The target was a resolvase HTH domain-containing protein from Bacillales.

Target sequence: MARGPKLNDRKKEKIRQLLAEGYAKNAVAKKVGVSWATVDKVSKEDADGLETLREQKKEQWIKESWKTIYLYMQHVQSEKVIKRTGARDSAILIGTLHDKMLKAKELELKQQELELKRKEIEEPQTSRVIIVDDVPEVETDE

Starting binder sequence: MSEEELKEANRRVLIRLIKKLISKLDELIRLLERDAPPEELRKMHEKVKKQAREIEEEDEKIEEEERRRQ

Predicted structure:
């Protein structure tokens, strides 16, 4: 497959998806079968769109990690595992996992709250159905 | 190796693998705390899944061993 006039939209999208997932440009080049320079060019053609997709992928990875934690926290609490690890050690392990998960959830919620506040400052005129076209003083009285 | 010695050895291995999972979950929390980029989150997720698979494999070994002893 040639790169110039044959770099079709499907390949460009695959390059963008892999970049947004955090693969290095040389890894993306290898996976897609194009040059590093081609990957670099695609990354620059729509940097803002790529950054948006990257944020979406970050949220996806956070959600996938939570799913994995939940599944394996349930597995560790299963009767089979408790019997094999003993009641005392199982209770310690489960408590530690639960504590880590609670701390992570609190951190995630705090970060989401801060991001929402940051967006309100940057985009208050675009986030309201009622036309609010000035930025700082209208929203700061909440 | 006696049945009790084998059971204790299996217990120690499983506890070690679960502690490794907890350590990787703690690293994921640290990545979230410092607002790490998607690449680091993805890699950590893959490490968590790999560790969880190792625990599943150890569980499978123990279960097969128990079936053979009946």
């Amino acid at each position: 497959m040639a790169r110039g006039p044959k770099l079709n939209d499907r390949k460009k999208e695959k390059i963008r998806q892999l970049l947004a997932e955090g693969y290095a440009k040389n890894a993306v080049a290898k996976k897609v079968g194009v040059s590093w320079a081609t990957v670099d060019k695609v990354s620059k053609e729509d940097a803002d769109g790529l950054e948006t997709l990257r944020e979406q992928k970050k949220e996806q990875w956070i959600k996938e990690s939570w799913k994995t934690i939940y599944l394996y926290m349930q597995h560790v609490q299963s009767e089979k595992v408790i019997k094999r690890t003993g009641a005392r050690d199982s209770a310690i392990l489960i408590g530690t996992l639960h504590d880590k998960m609670l701390k992570a959830k609190e951190l995630e919620l705090k970060q989401q709250e801060l991001e929402l506040k940051r967006k309100e400052i940057e985009e208050p005129q675009t986030s309201r159905v009622i036309i609010v076209d000035d930025v700082p003083e209208v929203e700061t009285d909440e | 190796m006696s049945e009790e010695e084998l059971k204790e050895a299996n217990r120690r291995v499983l506890i070690r693998l679960i502690k490794k999972l907890i350590s990787k979950l703690d690293e994921l929390i640290r990545l979230l705390e410092r607002d790490a980029p998607p690449e680091e989150l993805r890699k950590m997720h893959e490490k968590v899944k790999k560790q969880a698979r190792e625990i599943e494999e150890e569980d499978e070994k123990i279960e097969e061993e128990e079936r053979r002893r009946q």

Every structure and outcome described here came from a model's prediction, and none from an experiment.

We began on the binder's first helix, with Ile15 to Val and Leu25 to Ile. Ile15 had rested against the target's Thr85 and Asp89, and Leu25 against its Ile69 and Leu97. The predicted effect on binding was favorable, and this design became the incumbent. Val15 kept the same partners, while Ile25 held Ile69 and let go of Leu97. The contacts did not explain the gain, and neither replacement could be credited alone.

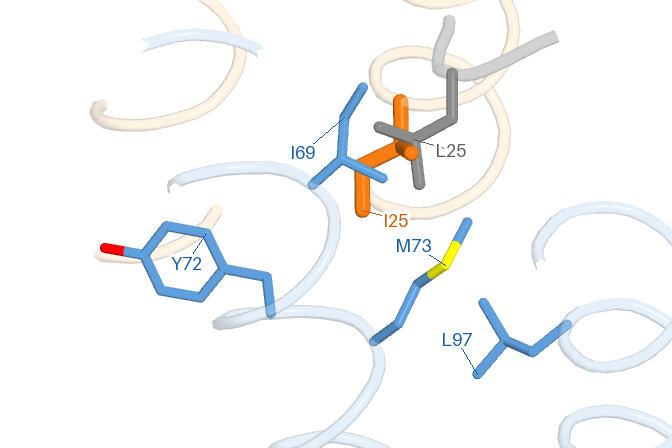
Leu25 to Ile is shown near the target's Ile69 and Leu97, with the old side chain gray, the new one orange and target residues blue. Throughout, dashed lines are the polar contacts of just the one model drawn; the description keeps to bonds found in a majority of the models.

Round two changed Pro38 to Met and Arg42 to Phe, on the second helix. The proline had touched the target's Arg54 and Lys58, while the arginine hydrogen-bonded to its Tyr23 and lay against Trp61. For the target, the pairing was predicted to be unfavorable. Met38 spread across Ala20, Glu21, Lys57, Lys58 and Trp61, and Phe42 met both aromatic rings without the hydrogen bond. Losing proline's rigidity or arginine's polar tip may have been costly.

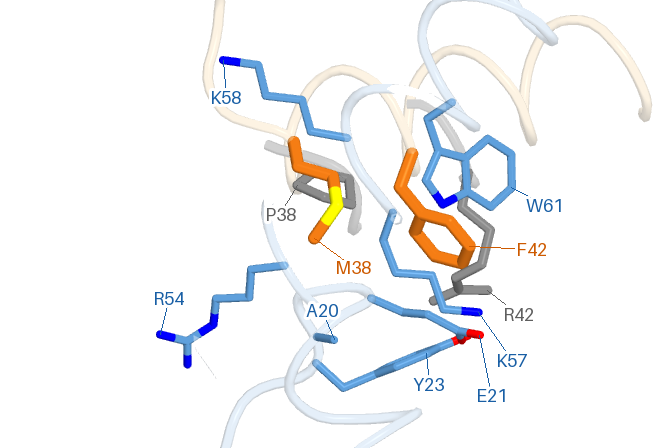
Pro38 to Met and Arg42 to Phe are shown with the target's Glu21, Tyr23, Lys58 and Trp61.

Round three changed only Arg42 to Leu, at that same Tyr23 and Trp61 site. This variant's predicted binding was weaker than the incumbent's. Leucine touched both rings but made no hydrogen bond, and the binder's Lys19 and Leu41 lost contacts too. A short, branched hydrocarbon seemed a poor substitute for arginine's reach.

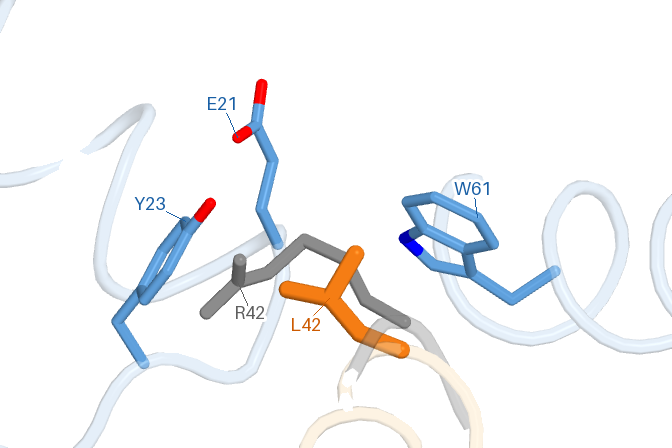
Arg42 to Leu is shown beside the target's Tyr23 and Trp61.

Next came Leu21 to Tyr and Leu28 to His, in the first helix. Leu21 had leaned on the target's Tyr72, and Leu28 had grazed Ser65 and Ile69. This binder was expected to bind less avidly than the incumbent. Tyr21 added Leu97 and His28 hydrogen-bonded to Ser65, but burying polar groups in a largely oily region may have cost more than those contacts returned.

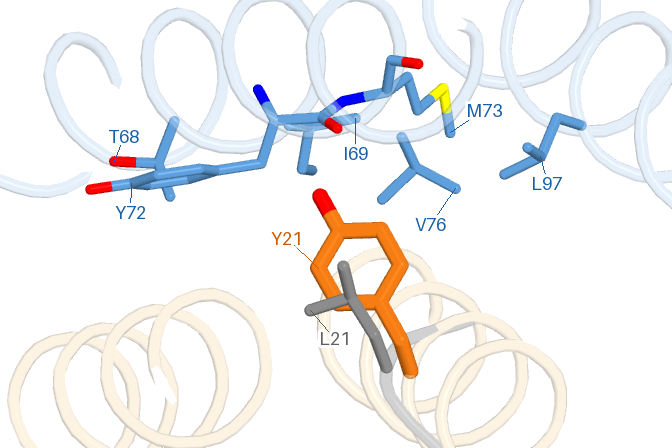
Leu21 to Tyr is shown among the target's Ile69, Tyr72 and Leu97.

Round five paired Glu33 to Trp with Glu66 to Gln. Glu33 had formed a salt bridge with the target's Lys103 and touched Leu107, and Glu66 had bridged to Arg84. The predicted affinity roughly equaled the incumbent's, so neither was kept. Trp33 stayed on Leu107, and Gln66 only brushed Arg84. The binder's Glu63 picked up a bridge to Arg84, perhaps compensating.

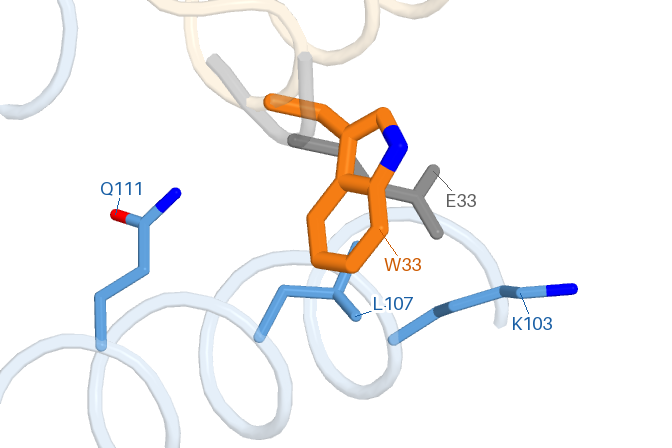
Glu33 to Trp is shown near the target's Lys103, Leu107 and Gln111.

We then saw Arg42 to Trp with His45 to Gln. Arg42 had engaged the target's Tyr23 and Trp61, and His45, a helical turn away, its Trp61 and Glu64. The computed effect on binding was unfavorable. Gln45 gained hydrogen bonds to Ser65 and the Trp61 backbone, but Trp42 lost Tyr23 altogether. The bulky ring may have fitted poorly, though its share of the loss was unclear.

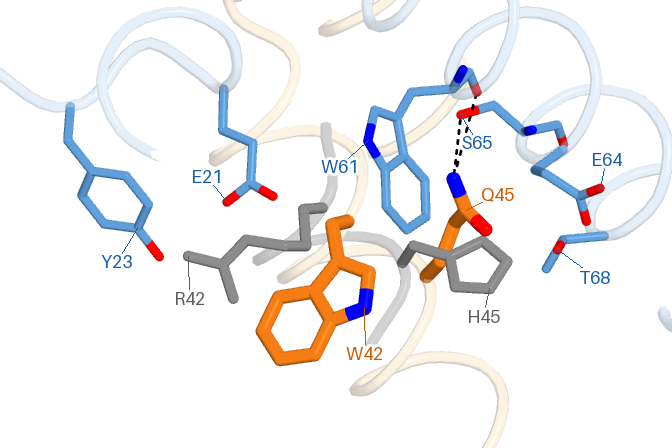
His45 to Gln and Arg42 to Trp are shown with the target's Tyr23, Trp61, Glu64 and Ser65.

Round seven combined Leu32 to Met with Arg42 to Tyr, again at the Tyr23 and Trp61 site. Leu32, late in the first helix, had nestled among the target's Ile62, Trp66 and Leu107. The modelled result was unfavorable. Met32 traded Trp66 for Ala104, while Tyr42 preserved the hydrogen bond to Tyr23. That bond was therefore no guarantee, and either the lost Trp66 contact or the stiff ring might have been responsible.

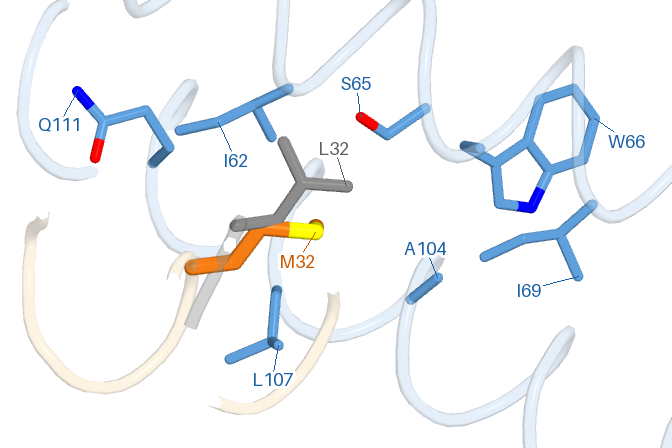
Leu32 to Met is shown among the target's Ile62, Trp66, Ala104 and Leu107.

Round eight brought Asp35 to Ala and Arg42 to Met. Asp35, in the connecting loop, had made a salt bridge with the target's Lys58, and Arg42 still held Tyr23 and Trp61. Predicted binding was about on par with the incumbent's, and the incumbent stayed. Ala35 scarcely reached Lys58, and Met42 lay against both rings without a hydrogen bond. This suggested that a long, flexible, unbranched chain mattered more at position 42 than the bond did.

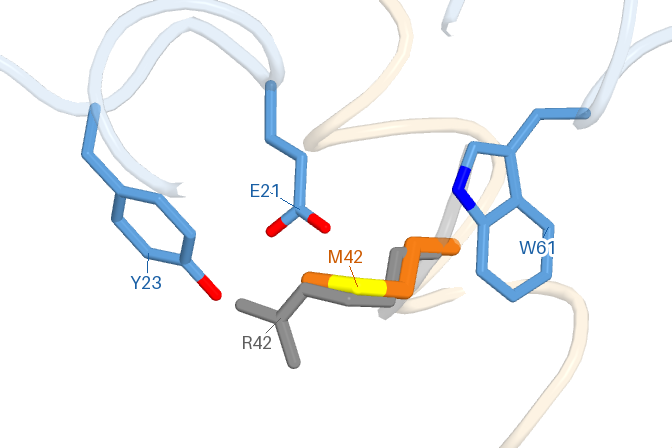
Arg42 to Met is shown beside the target's Tyr23 and Trp61.

Round nine changed Arg11 to Glu, early in the first helix, where arginine had touched the target's Thr85 and formed a salt bridge with Asp89. The resulting binder was expected to hold the target less avidly. Glu11 lost both partners and settled against Arg84. Reversing the charge probably turned attraction to Asp89 into repulsion.

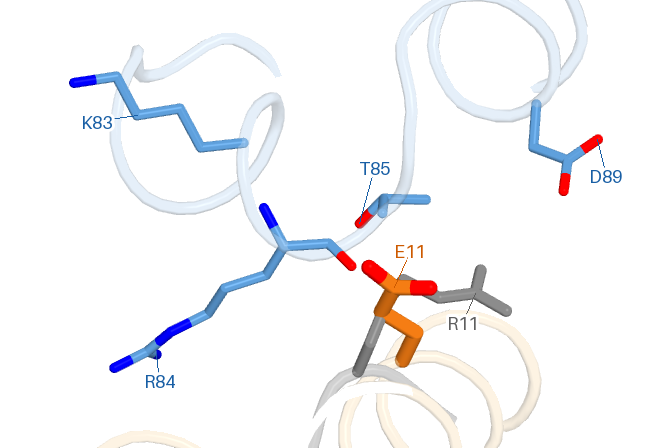
Arg11 to Glu is shown near the target's Arg84, Thr85 and Asp89.

Then came Glu63 to Tyr, late in the second helix, where glutamate had bridged to the target's Lys80. The computed affinity about matched the incumbent's, and the replacement was dropped. Tyr63 only skimmed Arg84, but the binder's Asp59 took over the bridge to Lys80. Neighboring acids apparently could cover for one another.

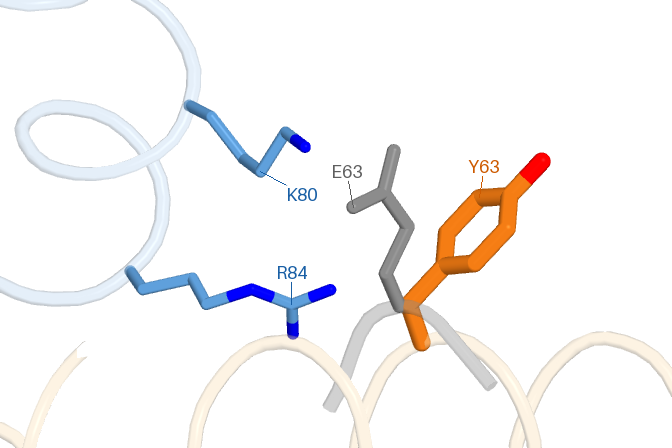
Glu63 to Tyr is shown with the target's Lys80 and Arg84.

Round eleven joined His45 to Lys with Asp59 to Leu. His45 had sat against the target's Trp61 and Glu64, and Asp59 had bridged to Arg84. The predicted effect was about neutral, leaving the incumbent in place. Lys45 formed a salt bridge with Glu64, while Leu59 exchanged its bridge for contact with Lys80 and Val81. A gain and a loss may have canceled.

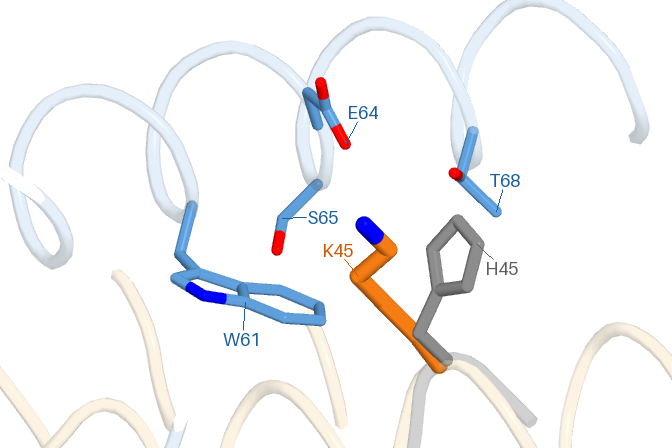
His45 to Lys is shown with the target's Trp61, Glu64 and Ser65.

Round twelve changed only Leu32 to Phe, amid the target's Ile62, Trp66 and Leu107. This was predicted to be unfavorable for binding. Phe32 kept Ile62 and met Ser65 but lost Trp66 and Leu107, and the binder's Leu41 and Val48 lost contacts as well. Methionine had also lost Trp66, suggesting that this pocket needed leucine's shape as well as its hydrophobicity.

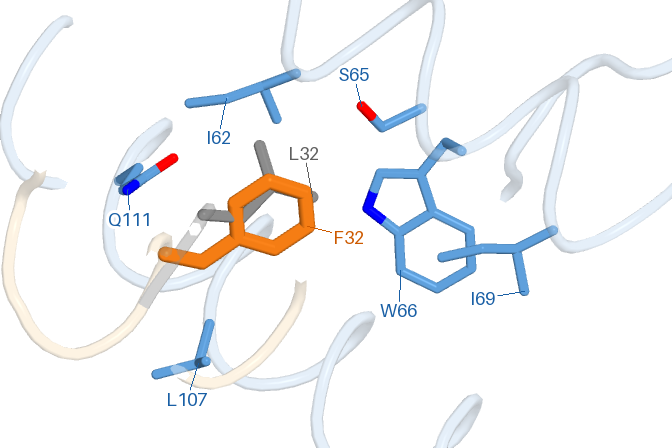
Leu32 to Phe is shown among the target's Ile62, Ser65, Trp66 and Leu107.

Next were Arg42 to His and Glu56 to Val, both in the second helix. Arg42 had contacted the target's Tyr23 and Trp61, while Glu56 had hardly reached Tyr72. Modelled binding was weaker than the incumbent's. Val56 settled against Tyr72 and His75, but His42 kept only Trp61. That fitted a preference for a long, flexible chain at position 42, although valine could have contributed.

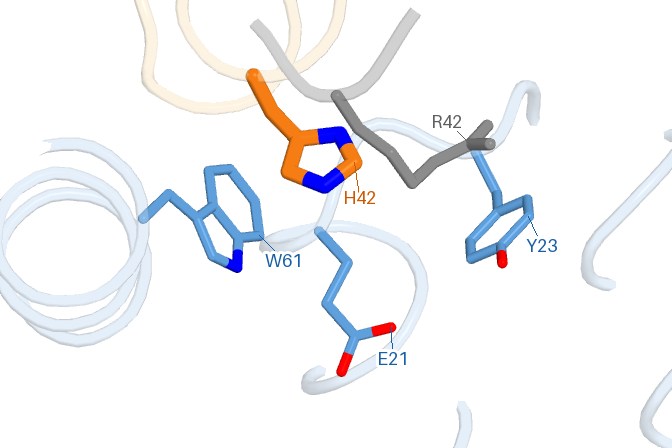
Arg42 to His is shown near the target's Tyr23 and Trp61.

Round fourteen changed Glu33 to Ala, at the end of the first helix, where glutamate had bridged to the target's Lys103 and touched Leu107. This binder was expected to bind more avidly, and it became the incumbent. Ala33 made only glancing contact with Leu107 and Gln111. Since tryptophan had also dropped the bridge, without a gain in its paired round, alanine's small size or preference for helices may have helped.

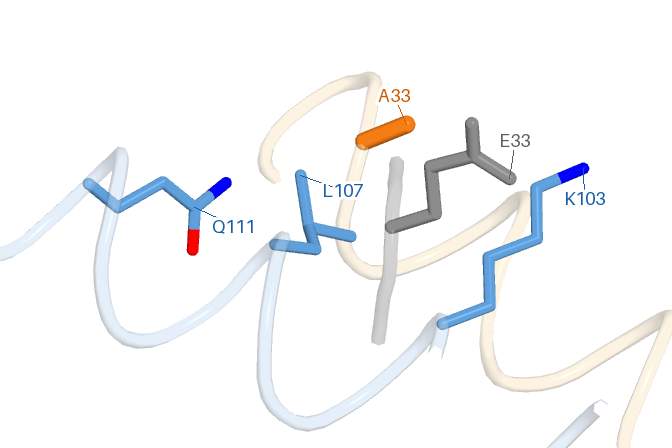
Glu33 to Ala is shown near the target's Lys103, Leu107 and Gln111.

Round fifteen paired Ile29 to Ala, in the first helix, with Lys49 to Glu, in the second. Ile29 had rested on the target's Lys100 and Ala104, and Lys49 had just brushed Thr68. Predicted affinity was about level with the incumbent's, so neither was carried forward. Ala29 met Met101, Glu49 hydrogen-bonded to Tyr72, and the first helix reshuffled its contacts. The new interactions perhaps offset the lost bulk.

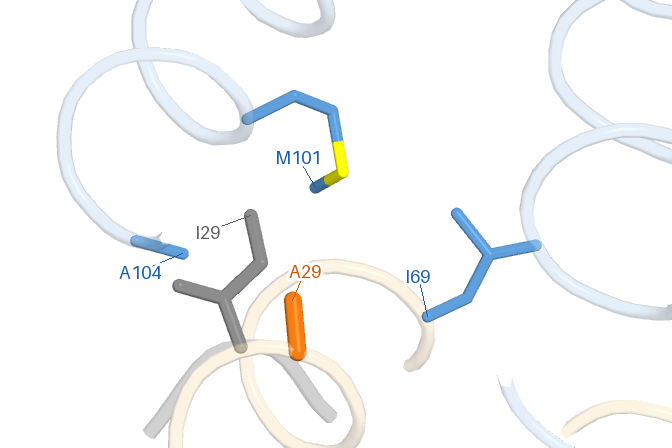
Ile29 to Ala is shown near the target's Ile69, Met101 and Ala104, with the old binder laid onto the new pose.

Round sixteen brought Val48 to Ile and Glu56 to Asp, in the second helix. Val48 had touched the target's Thr68 and Ile69, while Glu56 had only grazed Tyr72. The predicted effect was favorable, and both were kept. Ile48 extended to Ser65, and Asp56 lay against Tyr72 and hydrogen-bonded to it. Fuller packing, a better-placed carboxylate or both could have accounted for the gain.

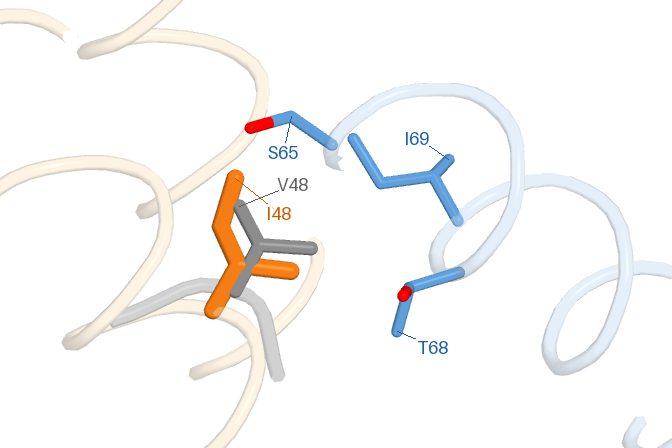
Val48 to Ile is shown against the target's Ser65, Thr68 and Ile69.

That design was the best overall, carrying Val15, Ile25, Ala33, Ile48 and Asp56. It was predicted to bind far better than the starting design, with a confidently modelled interface.

Final binder sequence: MSEEELKEANRRVLVRLIKKLISKIDELIRLLARDAPPEELRKMHEKIKKQAREIDEEDEKIEEEERRRQ

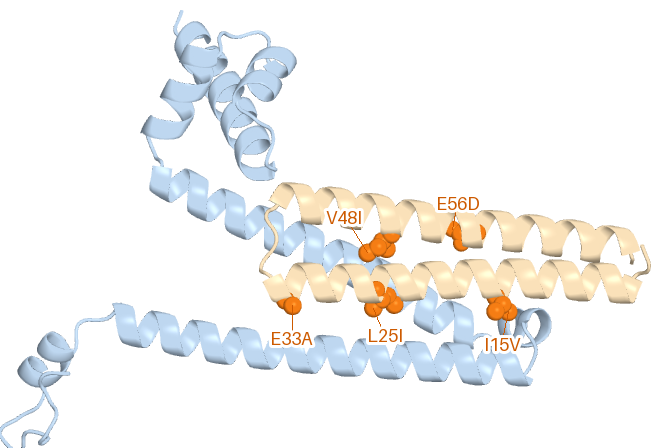
The final complex is shown with the target pale blue, the binder pale orange and the side chains that differ from the start as orange spheres.

So what did this target want? The predictions favored an aliphatic face on the binder, with positions 15, 18, 21, 22, 25, 28 and 48 covering the target's Trp66, Ile69, Tyr72, Leu93 and Leu97. They favored leucine at 32 against Ile62 and Trp66, arginine at 11 opposite Asp89, and a long, flexible side chain at 42, arginine or perhaps methionine, across Tyr23 and Trp61. Alanine suited position 33, and aspartate at 56 faced Tyr72, though it was only tried alongside Ile48. The salt bridges from binder positions 35, 59, 63 and 66 each appeared negotiable.

The predictions argued against an acid at 11, phenylalanine at 32, leucine at 42 and, from paired replacements only, rings at 42 or polar rings at 21 and 28. Added bulk and extra contacts did not reliably help, and the favored replacements all either trimmed a side chain or subtly reshaped it.